Mutational analysis of a minibinder designed against a Synechococcus excisionase family protein

The target was an excisionase family protein from an unclassified Synechococcus.

Target sequence: MSTTTPGLWVSTQHMAELLGIHRVTLQRLKKGGFFRGGHHFRMANPLAPRSNTVWHQQGVLLRVDTP

Starting minibinder sequence: MPPPPPPDDDDDDSDAELAAAAASLSPDEQLVNAALDEDPRGVFAFIRDFLRTNPGASLSDLLPPIARYVLAKRREAA

A model of the two together, with the target as the first chain:
Amino acid sequence: MSTTTPGLWVSTQHMAELLGIHRVTLQRLKKGGFFRGGHHFRMANPLAPRSNTVWHQQGVLLRVDTP
Amino acid sequence: MPPPPPPDDDDDDSDAELAAAAASLSPDEQLVNAALDEDPRGVFAFIRDFLRTNPGASLSDLLPPIARYVLAKRREAA
């Protein structure tokens, strides 16, 4: 139940709204390797076979600002 | 012991599902999506600046300005 990255973890829809993009666009970026698993996103329940994804709000915002 | 999230509400689609969903997006959303493939940093910088100067803007308020930015970007790249 512990996270390795402190901060607020939000749903994909909430994270897409914070970024100003559609959730499908955010998921395409994730699948394309723009974000790092365990760092920017993780499964909400890693024991579930199809757990929904949660996103580290501050980490994702920092990633998109990184040159 | 918290219950696991329901699998039917999974937002982690397959590549085929993402491609189909991307094709059903509005024209503005499709332009933003494609531009992020080309220049994700530039597009995100525009979005973040827009949200900072327009607090309370909704996703639908953002799409026309982002689409115009993306189209201008594409004209420069062509």

All structures and binding outcomes described here were computed rather than measured.

The first variant combined the binder mutations D11->G, A19->D and D37->K. Loop residue D11 had hydrogen-bonded to the backbone of target T53, A19 in helix 1 had no lasting contact, and D37 in helix 2 had formed a salt bridge with target R28. Predicted binding was improved, and the variant became the template for further mutation. The pose shifted, G11 only grazed the target, and K37 lay against R28, which now paired with binder D19 and D15. Acids in helix 1 may have served this arginine better, although no mutation was isolated.

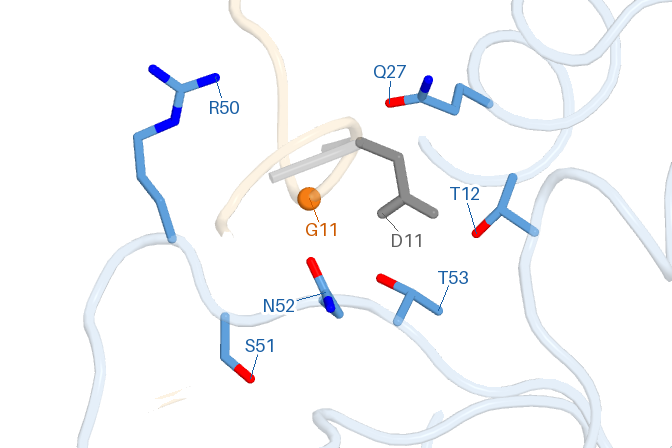
D11->G near target Q27 and R50 to T53, with the old side chain gray, the new one orange and target residues blue. Only one of the repeated predictions is pictured each time, with dashes for its possible hydrogen bonds; the text follows the consensus of the predictions, so the two can differ.

The next variant carried only R48->D, in helix 3, where the arginine had rested against target P67. The result was a predicted gain, and the mutation was kept. D48 retained that contact and formed a salt bridge with target R63, while binder L51 also reached P67. Reversing the charge probably turned an unfavorable neighbor of R63 into a partner.

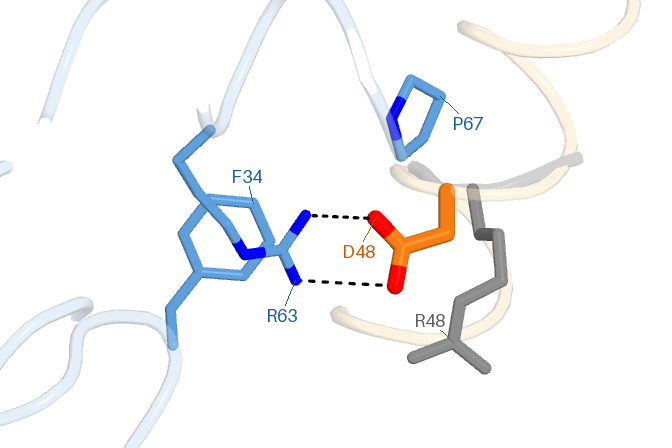
R48->D with target F34, R63 and P67.

F44->W, D48->E and L63->K were tested together. In helix 3, F44 had covered target L29 and G32 to F34, and D48 had paired with target R63; L63 in helix 4 had contacted target I21. The variant was inferior by the score and was discarded. E48 preserved the salt bridge, but W44 retained only F34, and K63 left I21. Poorer nonpolar packing was the likely cost.

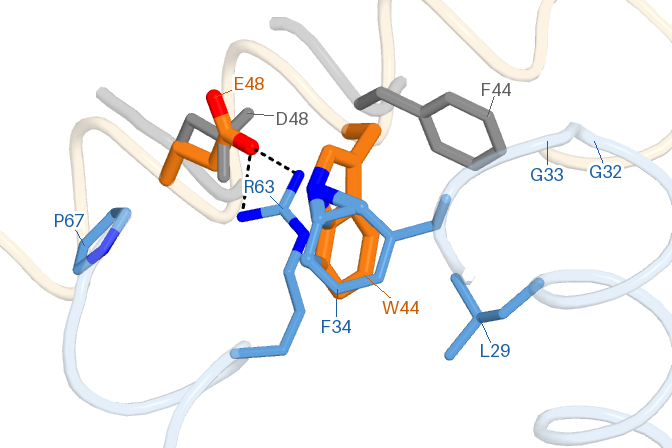
F44->W and D48->E with target L29, G32 to F34, R63 and P67.

D12->P replaced a loop aspartate that had formed a salt bridge with target K30. Predicted binding was essentially unchanged, and the template stood. P12 made no lasting contact and binder D13 lost its hydrogen bonds to target Q27, but binder D15 gained a salt bridge with target K31. The acidic stretch seemed able to trade one partner for another.

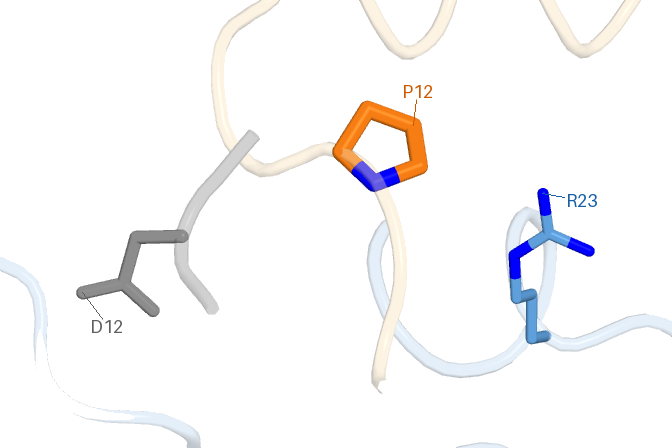
D12->P near target R23, with the old binder laid onto the new pose.

A35->G and E38->D altered helix 2 positions that did not engage the target, while S60->R altered a helix 4 residue lying against target G20. This variant was superior by the score and replaced the template. R60 stayed against G20 and added a backbone-to-backbone hydrogen bond with target L19. Since that bond needs no particular side chain, the benefit may have come from a subtle repositioning by any of the mutations.

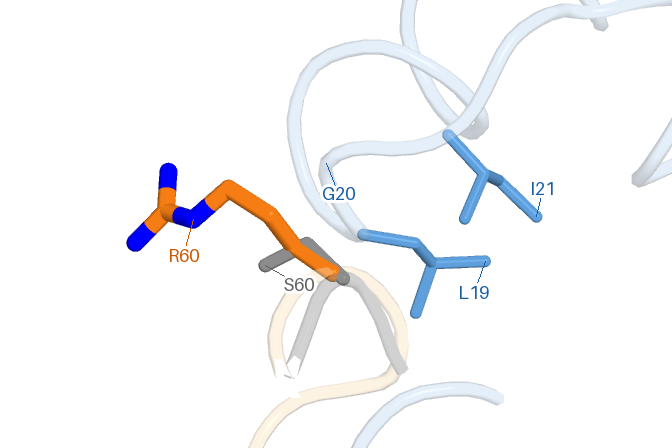
S60->R with target L19, G20 and I21.

The following variant combined D12->E, D19->S, V32->I and L51->R. D12 and D19 had paired with target K30 and R28, respectively, V32 in helix 2 had grazed target T25, and L51 in helix 3 had contacted target V64 and P67. Predicted binding was reduced, so none was retained. E12 lost its salt bridge, S19 offered R28 only a hydrogen bond, and I32 remained peripheral. R51 hydrogen-bonded to the target backbone but brought positive charge close to target R63. Weaker charge complementarity plausibly outweighed the new bonds.

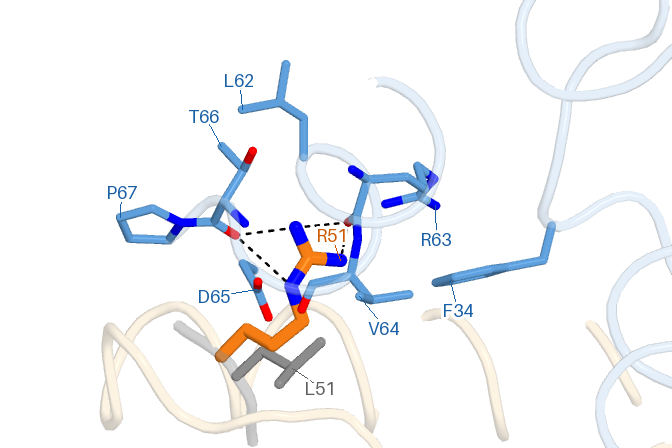
L51->R with target F34 and L62 to P67.

D8->P, D9->P, F44->I and L62->A came next. Loop residues D8 and D9 had lain near target R50, F44 had covered target L29 and G32 to F34, and L62 in helix 4 had no steady partner. A large predicted gain followed, and all were adopted. Neither the prolines nor A62 engaged the target. I44 kept G32 to F34 but gave up L29, and binder P40 reached G32. A closer fit of helix 3 or a stiffer loop may have helped, but the contacts did not explain the size of the gain.

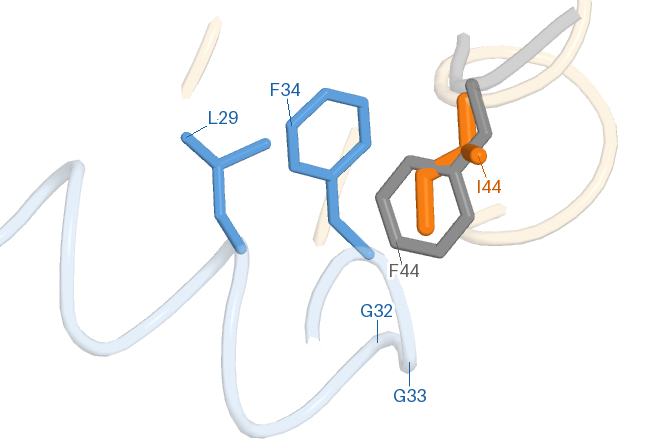
F44->I with target L29, G32, G33 and F34.

P2->N and I66->A, both away from the interface, were combined with D13->G. Loop residue D13 had formed a salt bridge with target R23 and hydrogen bonds with target Q27. The score was about level, and the template was retained. G13 merely brushed target K31, and binder I47 and R60 lost their interactions with target F34 and L19, respectively. Why these losses cost so little was unclear.

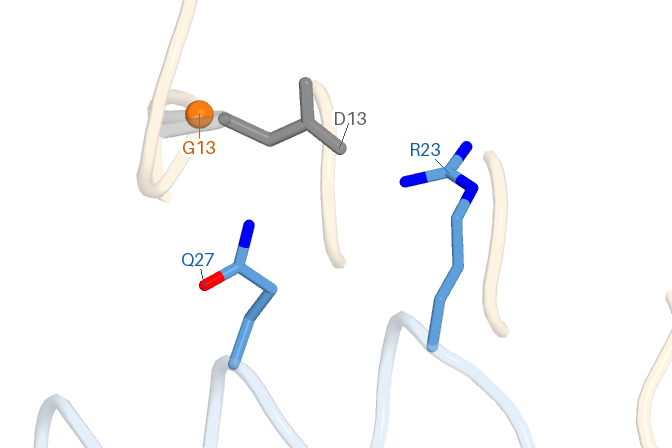
D13->G with target R23 and Q27.

Another variant carried G11->R, I44->L, R60->V and L63->M. The backbones of G11 and R60 had hydrogen-bonded to target N52 and L19, respectively, while I44 had contacted target G32 to F34 and L63 target I21. The combination gave a predicted loss and was dropped. L44 and M63 preserved their contacts, but both backbone bonds disappeared, and R11 sat near target R50. The missing bonds and this pairing of like charges were plausible causes.

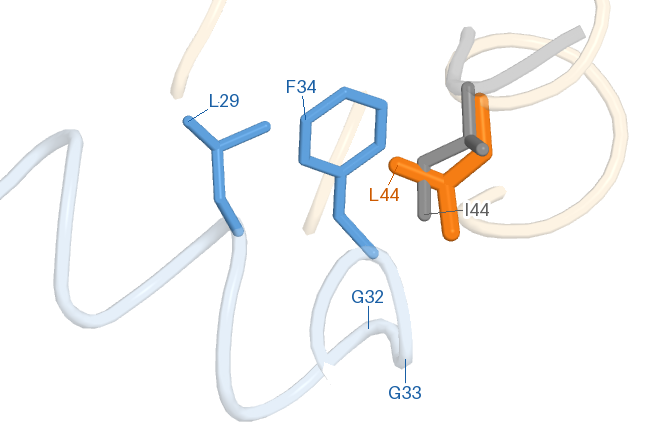
I44->L with target L29, G32, G33 and F34.

D12->E was then combined with I47->K, A57->R and R60->D. D12 had engaged target K30 and T53, I47 in helix 3 had contacted target F34, loop residue A57 had grazed target V64, and R60 had adjoined target L19 and G20. Predicted binding was greatly reduced, and the template stayed. The binder took a different pose, with D60 paired to target R28 and the other new residues disengaged. Placing a charge against the F34 ring may have helped to dislodge it.

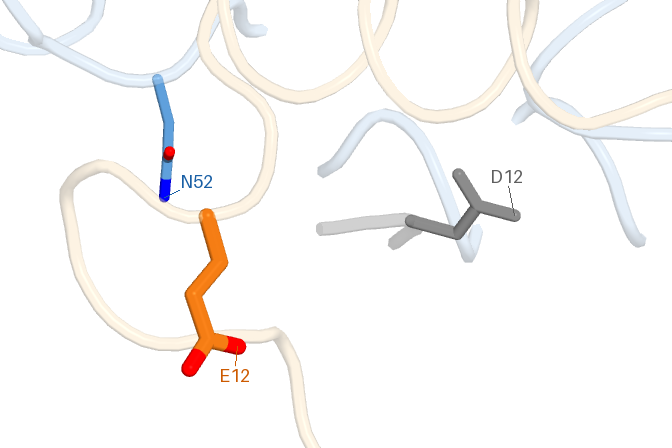
D12->E near target N52, with the old binder laid onto the new pose.

D13->E and A22->K changed two loop residues, the first bonded to target R23 and Q27, the second in slight contact with target V24. Predicted binding was improved, making this the new template. E13 kept both partners and added a hydrogen bond from its backbone to target K31, whereas K22 made no lasting contact. Binder P9 now engaged target R50 and S51, and binder D10 reached target T12, although binder D12 released K30 and T53. The longer acid may have let the loop settle differently.

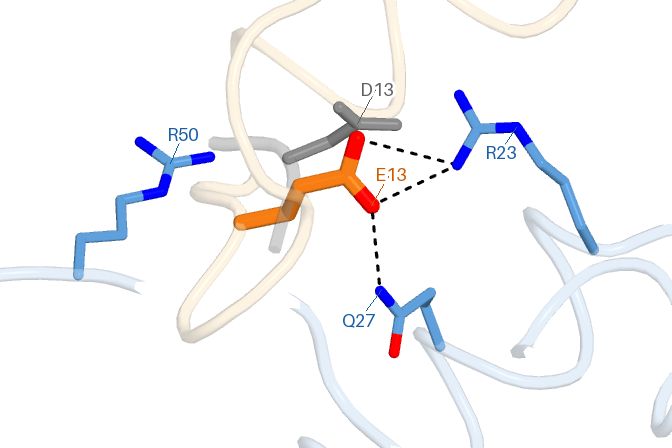
D13->E with target R23, Q27 and R50.

The single mutation L51->Q replaced the leucine lying against target V64 and P67. It produced a large predicted loss and was rejected. Q51 still touched P67 but no longer V64. Together with the earlier arginine variant, this suggested that the site favored a nonpolar side chain, since glutamine is similar in size to leucine but costly to remove from water.

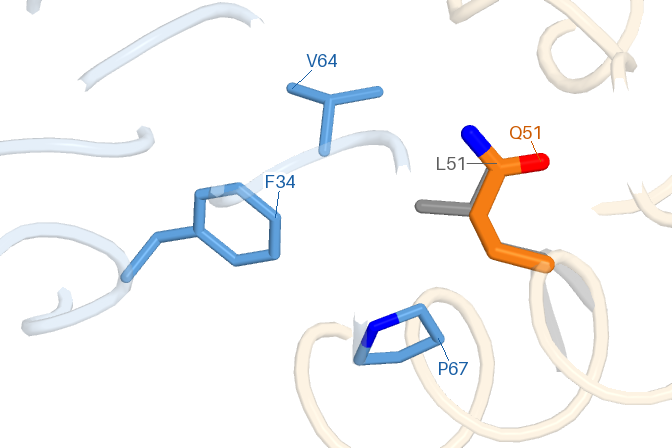
L51->Q with target F34, V64 and P67.

P5->K, E13->P and I44->V were introduced together. P5 had no target partner, E13 had bonded to target R23, Q27 and K31, and I44 had spanned target G32 to F34. The variant proved inferior by the score and was set aside. K5 remained free, P13 only leaned on Q27, and V44 reached only F34; binder P9 also released target R50 and S51. Valine may have been too short, and proline may have disturbed the loop.

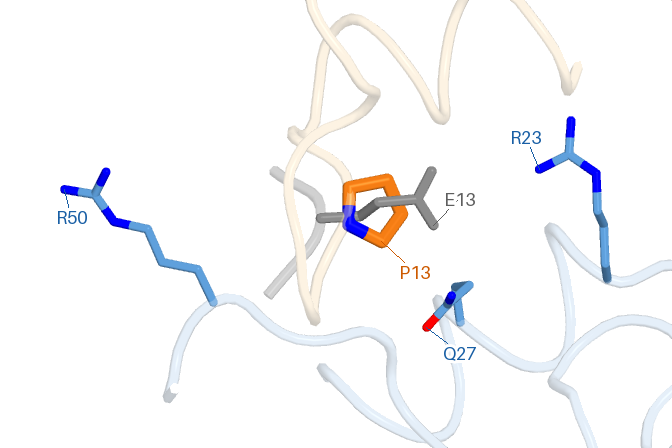
E13->P with target R23, Q27 and R50.

In the variant with D12->L, K22->Y and L59->Y, D12 had been only marginally in contact and K22 not at all, while L59 in helix 4 had rested against target L19, I21 and V64. Predicted binding was sharply reduced, and the mutations were not kept. Y59 additionally reached target L29 and F34, L12 lay against target R50, and Y22 stayed free, while binder P9 and D10 lost hydrogen bonds. The tyrosine may have crowded its site, or the rearranged loop may have been responsible.

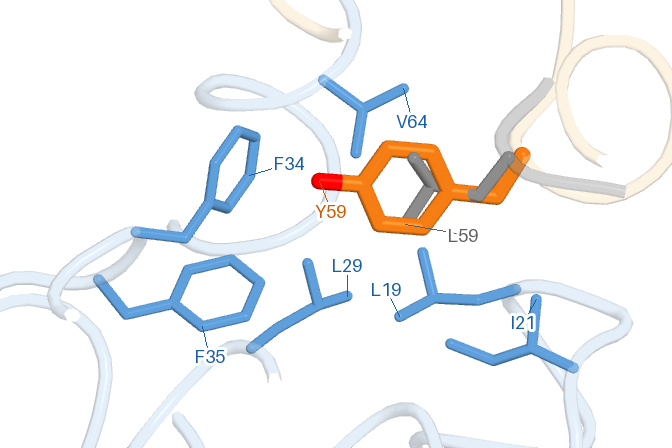
L59->Y with target L19, I21, L29, F34, F35 and V64.

P9->Y, G11->Y, D19->Y and P40->N formed the next variant. P9 and G11 had held target R50 and S51 through backbone hydrogen bonds and close contact, D19 had paired with target R28, and P40 in helix 3 had touched target G32. The score showed a predicted loss, leaving the template in place. Y9 and Y19 were disengaged, Y11 merely lay against R50, and N40 kept G32. Aromatic bulk apparently could not replace the polar interactions.

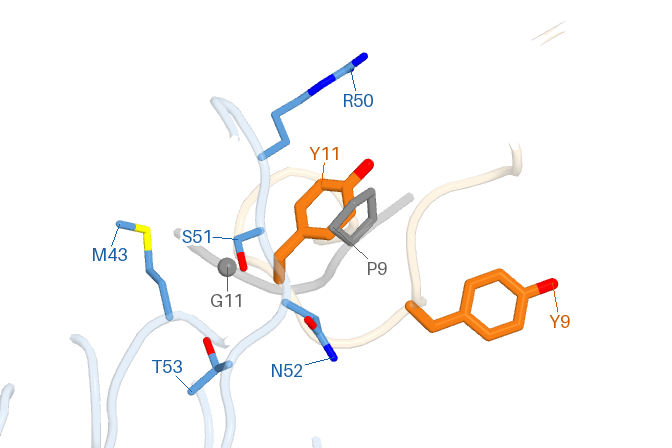
G11->Y and P9->Y with target M43 and R50 to T53.

D15->W, N33->Q and D48->V were also examined. D15 and D48 had formed salt bridges with target R28 and R63, respectively, and N33 in helix 2 had hydrogen-bonded to target T25. This variant was far inferior by the score and was not adopted. W15 lay against target R28 and K31, Q33 kept T25 while adding target V24 and R28, and V48 retained only target P67. These additions probably failed to offset the lost salt bridges.

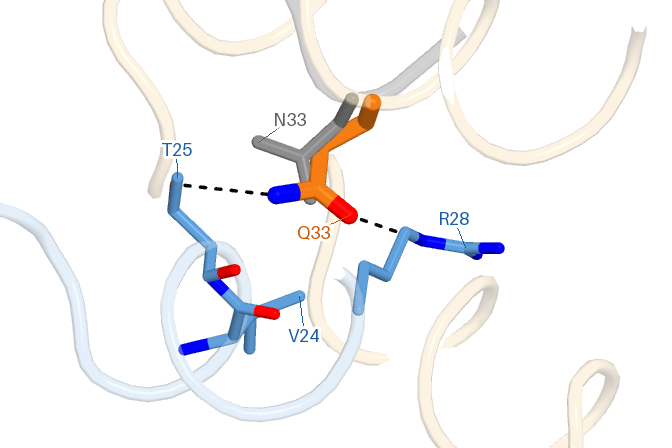
N33->Q with target V24, T25 and R28.

E29->F, N33->D and L59->K altered helices 2 and 4. E29 had hydrogen-bonded to target H22 and T25, N33 to T25, and L59 had contacted target L19, I21 and V64. Predicted binding was greatly reduced, and the template was kept. The variant could not be placed reliably, so its contacts were unknown. Removing the hydrogen-bonding glutamate and putting lysine on a nonpolar patch could each have contributed.

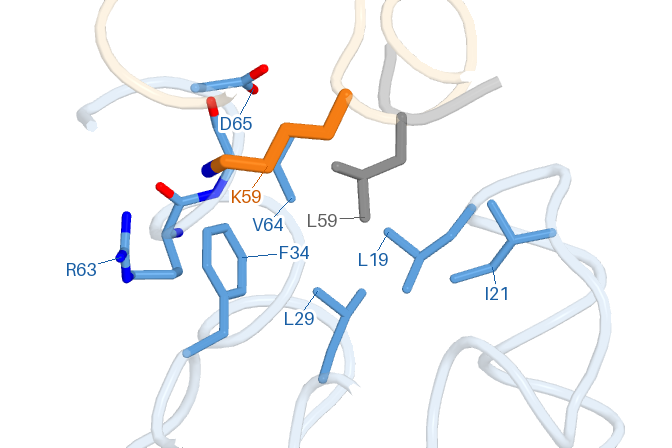
L59->K with target L19, I21, L29, F34 and R63 to D65, the variant laid onto the template's pose.

The best design overall was the template established by D13->E and A22->K, which also carried D8->P, D9->P, D11->G, A19->D, A35->G, D37->K, E38->D, F44->I, R48->D, S60->R and L62->A. It was far superior to the starting design by the score, and its interface was predicted with confidence.

Final minibinder sequence: MPPPPPPPPDGDESDAELDAAKASLSPDEQLVNAGLKDDPRGVIAFIDDFLRTNPGASLRDALPPIARYVLAKRREAA

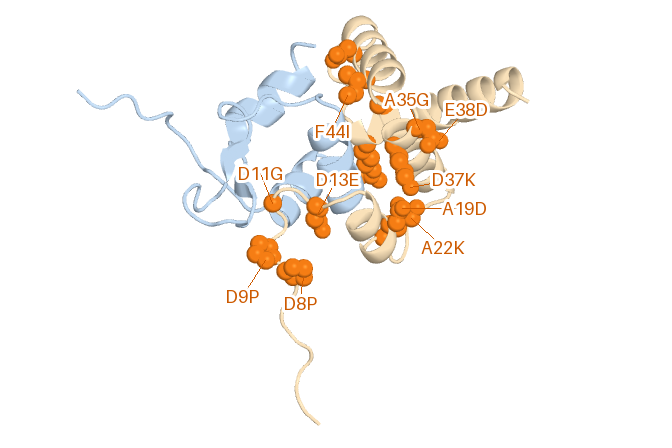
The final complex, with the target pale blue, the binder pale orange and side chains differing from the start shown as orange spheres.

Overall, the predictions favored a binder that covered the target's nonpolar surface with aliphatic side chains and met its arginines with acids. The clearest evidence came from single mutations: leucine at binder position 51 against target V64 and P67, and aspartate at 48 opposite target R63. Combined mutations gave less certain support for isoleucine at 44 and 47 over target G32 to F34, leucine at 59 and 63 near target I21, and aspartate at 15 and 19 around target R28. Binder E29 and N33 supplied hydrogen bonds around target H22 and T25, while P9, D10 and G11 let the loop backbone bond to target R50 to T53. Glutamate at 13 suited target R23 and Q27, although contacts at 12 and 13 had proved dispensable in earlier templates. The predictions argued against polar or charged residues at binder positions 47, 51, 59 and 63, positive charge near target R50 or R63, aromatic bulk at binder positions 11, 44 and 59, and exchanging the salt bridges to target R28 and R63 for nonpolar contact.